Q: How does a binder grip a site that mixes greasy side chains with charged ones and polar backbone? The target is 50S ribosomal protein L35Ae from an unclassified Candidatus Bathyarchaeota.

Target sequence: MEAVFIGYRRGPKTQNPREVLIRVRGNPGALIGRKVYWVDPKGRRSVGVIVAKHGCGDVWRARFKRPPPPQLIGSMLQIA

Starting nanobody: QVQLVESGGGLVQAGGSLRLSCAASGSISSIYWMGWYRQAPGKERELVAAINVRGGPTYYADSVKGRFTISRDNAKNTVYLQMNSLKPEDTAVYYCAAIDYRTGRRYWGQGTQVTVSS

The predicted pose of the binder on its target:
């Protein structure tokens, strides 16, 4: 299952939030607690967890220790 | 399998330019990053530049910022590395690489030699 990294919960200037916004298409039932991965250009994986739905649409919040950097907005993440 | 074919290497004088190409073929639907590594004799292979083939974010090593440009041709599954203002320190074998976003597996081309004479 795939998601798109669309930004940070508190906007692009936020220093501390480890929460990012992801868009998940299709019929995402219960996603809270699912792992989500991003892959850097060196091939390293970083793991986060989906923690909440964000609003009424298809956007969710995910928490990472090492979130994707702003240069990766628009890139794909893998949901396990 | 994924196949990567590099071209465009050669000998060039310092201050000159080269353009490298890397064409991807095979099972490429899950390839997410393509880019270039280089390896000088006696050194480890280092990432030079990468482009996200799905949306265009790019990365550059600090040593090449402002001199090298990575780009992508949507129709040909090909990435290019434009190398300007070349220095003798840029001399290396340049390897195309592709990264599968599902597995993190890295695929390598066979390499193309770039030699910059002073």
């Amino acid at each position: 299952m795939e998601a798109v990294f669309i930004g940070y919960r508190r906007g692009p200037k936020t220093q501390n939030p480890r929460e990012v916004l992801i868009r998940v298409r299709g019929n995402p039932g219960a996603l809270i607690g699912r792992k989500v991965y991003w892959v850097d250009p060196k091939g390293r994986r970083s793991v986060g967890v989906i923690v909440a739905k964000h609003g009424c649409g298809d956007v969710w919040r995910a928490r990472f220790k090492r979130p994707p950097p702003p240069q990766l907005i628009g890139s794909m993440l893998q949901i396990a | 399998q994924v196949q990567l074919v590099e071209s465009g290497g050669g000998l060039v004088q310092a201050g000159g330019s080269l353009r490298l190409s890397c064409a991807a073929s095979g099972s490429i639907s899950s390839i997410y990053w393509m880019g270039w590594y280089r390896q000088a004799p006696g050194k480890e292979r280092e990432l030079v530049a990468a482009i996200n083939v799905r949306g265009g974010p790019t990365y550059y090593a600090d040593s090449v910022k402002g001199r090298f440009t990575i780009s992508r041709d949507n129709a040909k599954n090909t990435v290019y590395l434009q190398m300007n203002s070349l220095k003798p320190e840029d001399t290396a074998v340049y390897y195309c690489a592709a990264i599968d976003y599902r597995t993190g597996r890295r695929y390598w081309g066979q390499g193309t030699q770039v030699t910059v004479s002073s």

A: It has to cover the hydrophobic groups while finding partners for the polar ones it buries. All structures and outcomes here come from computer prediction, with nothing measured. Numbering is sequential, not an antibody scheme. Substitutions are in the binder, and the residues they contact are the target's.

Q: What about proline 57 to glycine in CDR2 with aspartate 100 to glycine in CDR3?

A: The starting nanobody has no reliable placement, so its contacts are unknown. Predicted affinity increases greatly, and this mutant becomes the parent. Gly57 only grazes Gln71, and Gly100 Val39, so the benefit may come from freer loops or the removed charge.

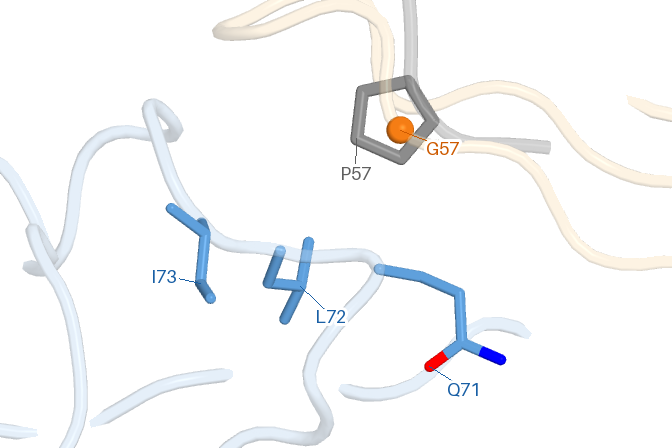
Proline 57 to glycine near target Gln71 and Leu72, with the old side chain gray, the new orange and the target blue. In every panel, a dashed line is a polar contact in that particular model; the description keeps to bonds found in a majority of the models.

Q: Next, tyrosine 32 to lysine, tyrosine 59 to asparagine and glycine 100 to methionine?

A: Tyr32, in CDR1, rests against Val39 and hydrogen-bonds to the Met76 backbone. Tyr59, in CDR2, covers Pro41, while Gly100 skims Val39. The set is computed to be strongly unfavorable. No dependable complex emerges, perhaps because two aromatic contacts vanish together.

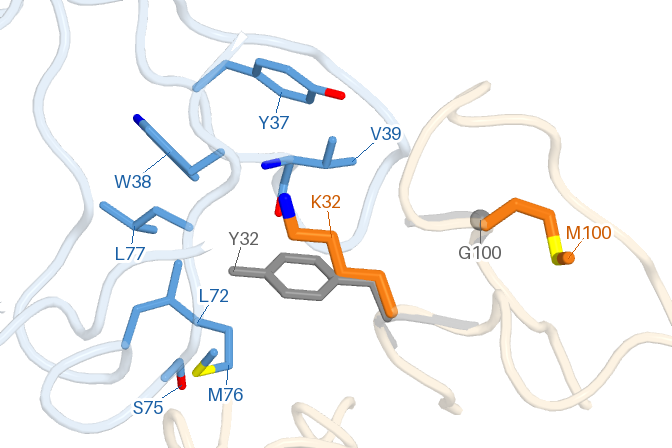
Tyrosine 32 to lysine and glycine 100 to methionine, overlaid on the parent's pose near target Val39 and Met76.

Q: And tyrosine 32 to serine, glycine 55 to tyrosine and arginine 102 to phenylalanine?

A: Tyr32 spans Val39 and Met76. Gly55 brushes Gly74 and Ser75, and Arg102 brushes target Tyr37, Arg45 and Gln78. This is expected to hurt badly. Placement becomes uncertain, possibly through crowding at position 55.

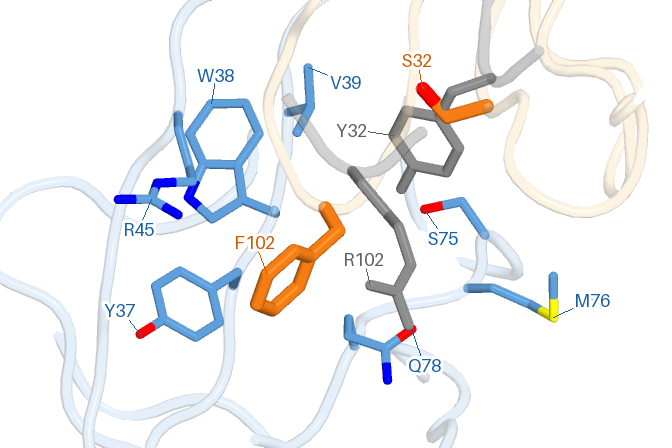
Arginine 102 to phenylalanine and tyrosine 32 to serine near target Val39, Arg45 and Met76.

Q: What of tyrosine 32 to phenylalanine, arginine 54 to tyrosine and arginine 102 to serine?

A: Tyr32 has its backbone bond, Arg102 its light contacts, and Arg54 lies against Met76 while forming a salt bridge with Glu2. Predicted affinity decreases. Phe32 meets Val39 and Ser75, Tyr54 keeps Met76, and Ser102 hydrogen-bonds to Gln78, which may not repay the lost bond and bridge.

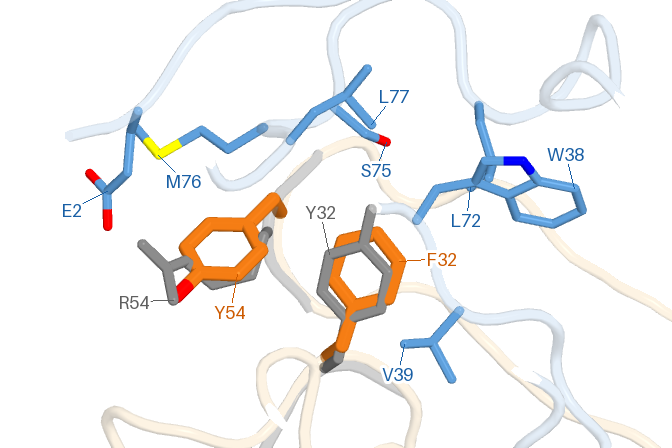
Tyrosine 32 to phenylalanine and arginine 54 to tyrosine near target Glu2, Val39 and Met76.

Q: How about tryptophan 33 to phenylalanine, glycine 55 to leucine and glycine 104 to serine?

A: Trp33 hydrogen-bonds to the backbone of Val39 and Asp40 and nestles against Asp40, Pro41 and Leu72. Gly55 skims Gly74 and Ser75, and Gly104 skims Val39 and Gly43. The substitutions are expected to reduce affinity sharply, leaving no credible pose. Phenylalanine lacks the indole NH donor, one plausible cause.

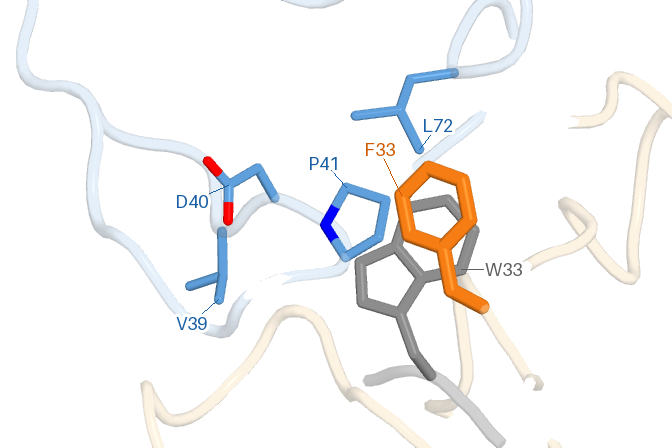
Tryptophan 33 to phenylalanine near target Val39, Asp40, Pro41 and Leu72.

Q: Then tyrosine 32 to methionine, alanine 50 to isoleucine and glycine 55 to serine?

A: Tyr32 holds Val39 and Met76, whereas Ala50 hardly reaches Pro41, or Gly55 Gly74 and Ser75. The combination is computed to be favorable and becomes the parent. Met32 lies along Ser75 and Met76, Ile50 covers Pro41, and Ser55 bonds to the Gln71 backbone while touching Leu72 and Ser75. Binder Tyr37 also gains a bond to the Pro41 backbone. Better filling and backbone pairing probably outweigh contacts lost by binder Leu47 and Asn52.

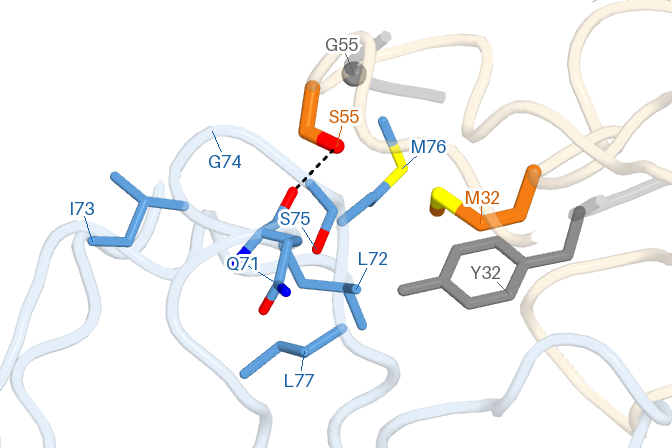
Tyrosine 32 to methionine and glycine 55 to serine near target Gln71, Ser75 and Met76.

Q: What does arginine 54 to isoleucine do alone?

A: In this parent, Arg54 only grazes Gly74, Ser75 and Met76. The substitution is expected to enhance affinity and is carried forward. Ile54 settles against Ser75 and Met76, suggesting that this patch prefers a hydrophobic group to an unpaired charge.

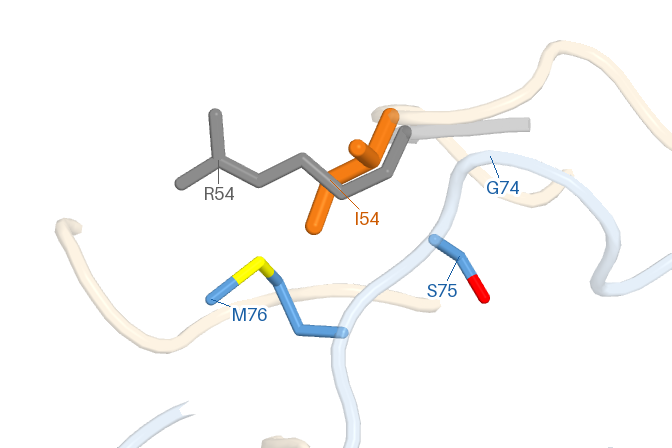
Arginine 54 to isoleucine near target Gly74, Ser75 and Met76.

Q: And tryptophan 33 to valine with isoleucine 99 to arginine?

A: Trp33 grips the stretch from Val39 to Pro41, and Ile99 leans on Lys42 and Gly43. Predicted affinity decreases steeply, with no trustworthy placement. Valine cannot replace the indole's bonding, and arginine may be repelled by Lys42.

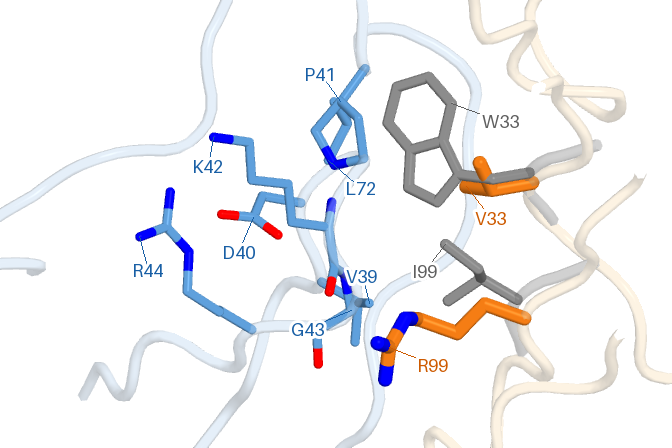
Isoleucine 99 to arginine and tryptophan 33 to valine, overlaid on the parent's pose near target Pro41 and Lys42.

Q: What about tyrosine 59 to phenylalanine with arginine 102 to histidine?

A: Tyr59 contacts Pro41 and Gln71, while Arg102 now pairs with Glu2 and lies against Gln78. This is expected to hurt. Phe59 keeps its partners and adds Pro69, but His102 makes only a backbone hydrogen bond with target Tyr37. The lost salt bridge may contribute.

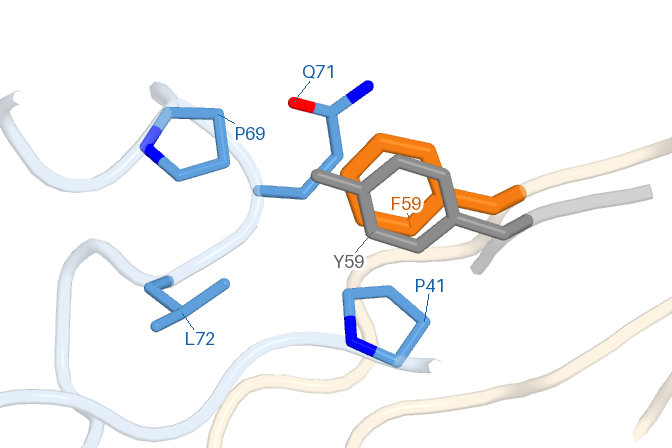
Tyrosine 59 to phenylalanine near target Pro41, Pro69 and Gln71.

Q: And isoleucine 54 to leucine with arginine 102 to glutamine?

A: Ile54 covers Ser75 and Met76, and Arg102 engages Glu2 and Gln78. Predicted affinity is essentially unchanged, so the parent stays. Leu54 covers the same patch and Gln102 retains Gln78, so the salt bridge itself looks dispensable.

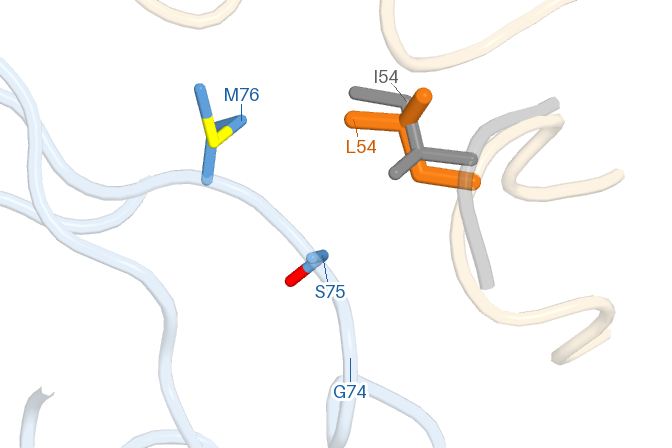
Isoleucine 54 to leucine near target Gly74, Ser75 and Met76.

Q: How do tyrosine 101 to leucine and threonine 103 to serine fare?

A: In CDR3, Tyr101 touches Glu2 and Met76 and hydrogen-bonds to the former. Thr103 skims Gly43 and Arg45. The pair is computed to be unfavorable. Leu101 keeps only Met76, Ser103 brushes Gly43, and binder Ile99 loses its packing. The missing tyrosine hydroxyl is a likely cost.

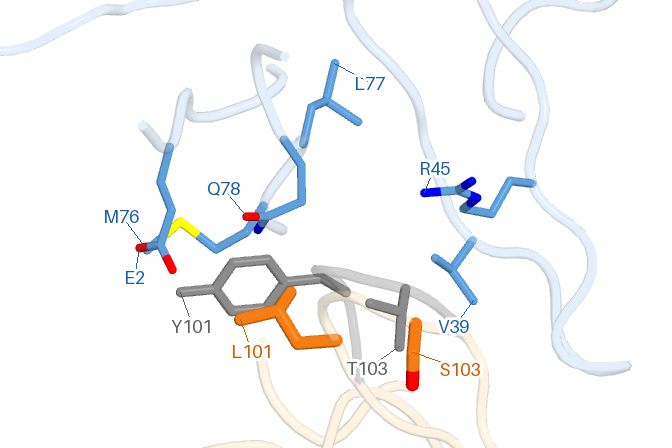
Tyrosine 101 to leucine and threonine 103 to serine near target Glu2, Arg45 and Met76.

Q: What of serine 55 to threonine with tyrosine 101 to isoleucine?

A: Ser55 bonds to the Gln71 backbone, and Tyr101 to Glu2. These are expected to reduce affinity greatly. No reliable pose remains, so crowding by the branched side chains is only a guess.

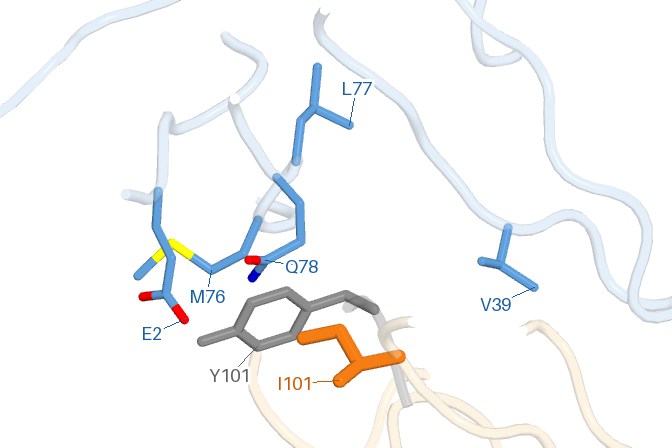
Tyrosine 101 to isoleucine near target Glu2 and Met76.

Q: Next, isoleucine 54 to leucine, glycine 104 to alanine and arginine 105 to glutamate?

A: Ile54 sits on Ser75 and Met76, Gly104 grazes Val39 and Gly43, and Arg105 has no lasting partner. The set is expected to help and becomes the parent. Leu54 keeps the patch, Ala104 presses against Val39 and Arg45, and Glu105 stays free. Binder Arg106 gains a bond to the Lys42 backbone, though binder Tyr37 and Asn52 lose their hydrogen bonds. The added methyl may fill a gap, but its effect is not isolated.

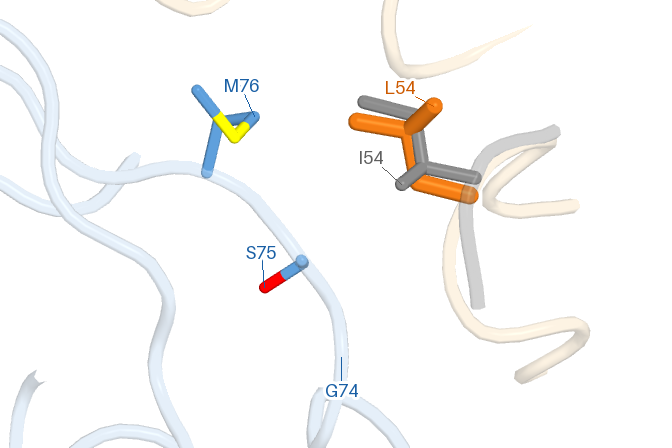
Isoleucine 54 to leucine beside target Ser75 and Met76.

Q: And methionine 32 to valine, tyrosine 59 to phenylalanine and alanine 104 to methionine?

A: Met32 covers Ser75 and Met76, Tyr59 covers Pro41, and Ala104 meets Val39 and Arg45. This mutant is computed to be highly unfavorable. Phe59 adds Gln71 and Leu72, but Val32 scarcely reaches its patch, Met104 finds no stable contact, and binder Arg102 leaves Glu2 and Gln78. Valine may be too short and methionine too long.

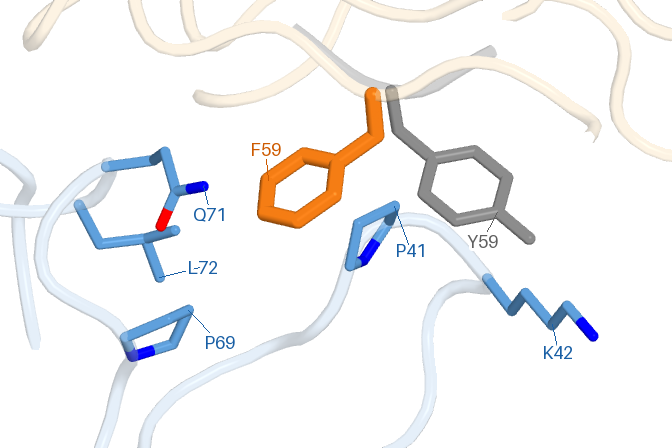
Tyrosine 59 to phenylalanine near target Pro41, Gln71 and Leu72.

Q: What about methionine 32 to tyrosine, leucine 54 to alanine and tyrosine 101 to leucine?

A: All three old residues touch Met76, and Tyr101 also bonds to Glu2. Predicted affinity decreases. Tyr32 hydrogen-bonds to Ser75 and the Met76 backbone, and Leu101 spans Met76 to Gln78. However, Ala54 loses Met76, and binder positions 101 and 102 both release Glu2, which probably outweighs the gains.

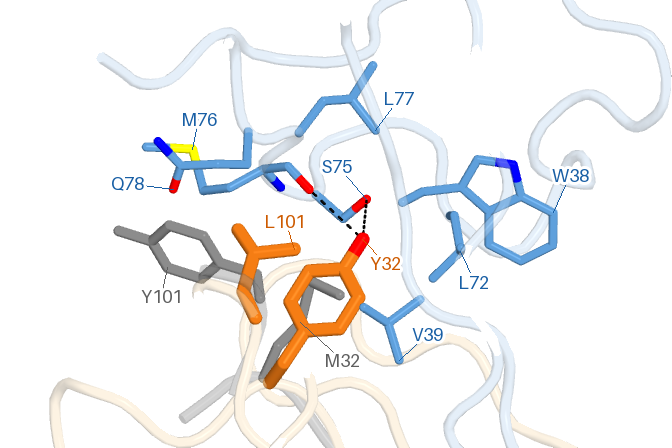
Tyrosine 101 to leucine and methionine 32 to tyrosine near target Val39, Ser75 and Met76.

Q: And leucine 54 to phenylalanine?

A: Leu54 rests on Ser75 and Met76. The substitution is computed to be neutral, and the parent stays. Phe54 touches the same pair, so extra bulk apparently adds little.

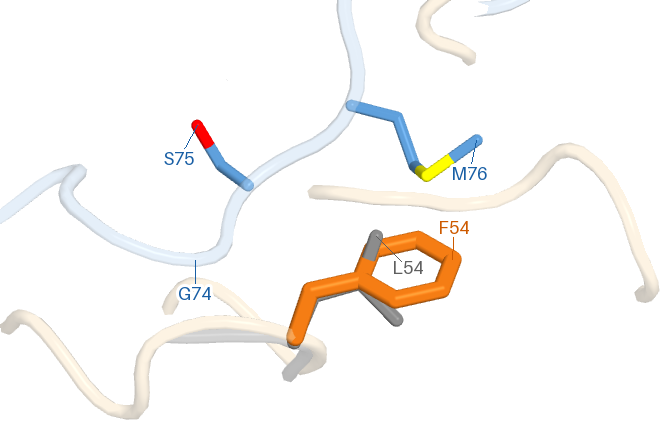
Leucine 54 to phenylalanine near target Gly74, Ser75 and Met76.

Q: Which design is best overall?

A: The current parent, with Met32, Ile50, Leu54, Ser55, Gly57, Gly100, Ala104 and Glu105. Its interface is confidently modelled, and its predicted affinity is far above the start's.

Its sequence: QVQLVESGGGLVQAGGSLRLSCAASGSISSIMWMGWYRQAPGKERELVAIINVLSGGTYYADSVKGRFTISRDNAKNTVYLQMNSLKPEDTAVYYCAAIGYRTAERYWGQGTQVTVSS

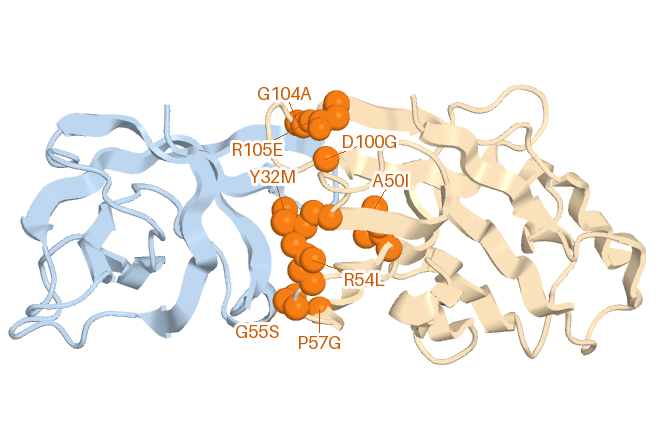
The final complex, with the target pale blue, the binder pale orange and side chains that differ from the start as orange spheres.

Q: So what does this target want from a binder?

A: The predictions favor hydrophobic cover on two patches, edged by hydrogen bonds. Around target Pro41, they favor binder Trp33 with its backbone bonding, plus Ile50 and Tyr59. Over target Ser75 and Met76, they favor Met32 and a sizeable hydrophobic residue at 54, where isoleucine, leucine and phenylalanine look comparable. Small, polar Ser55 suits the Gln71 backbone, Tyr101 suits Glu2, arginine or glutamine at 102 reaches Gln78, and small Ala104 fits against Val39. Glycines at 57 and 100 together accompany a defined pose.

The predictions disfavor mutants that replace Trp33 or Tyr101, enlarge Ser55 or Ala104, or put a positive charge at 99, although each of those warnings rests on combined substitutions.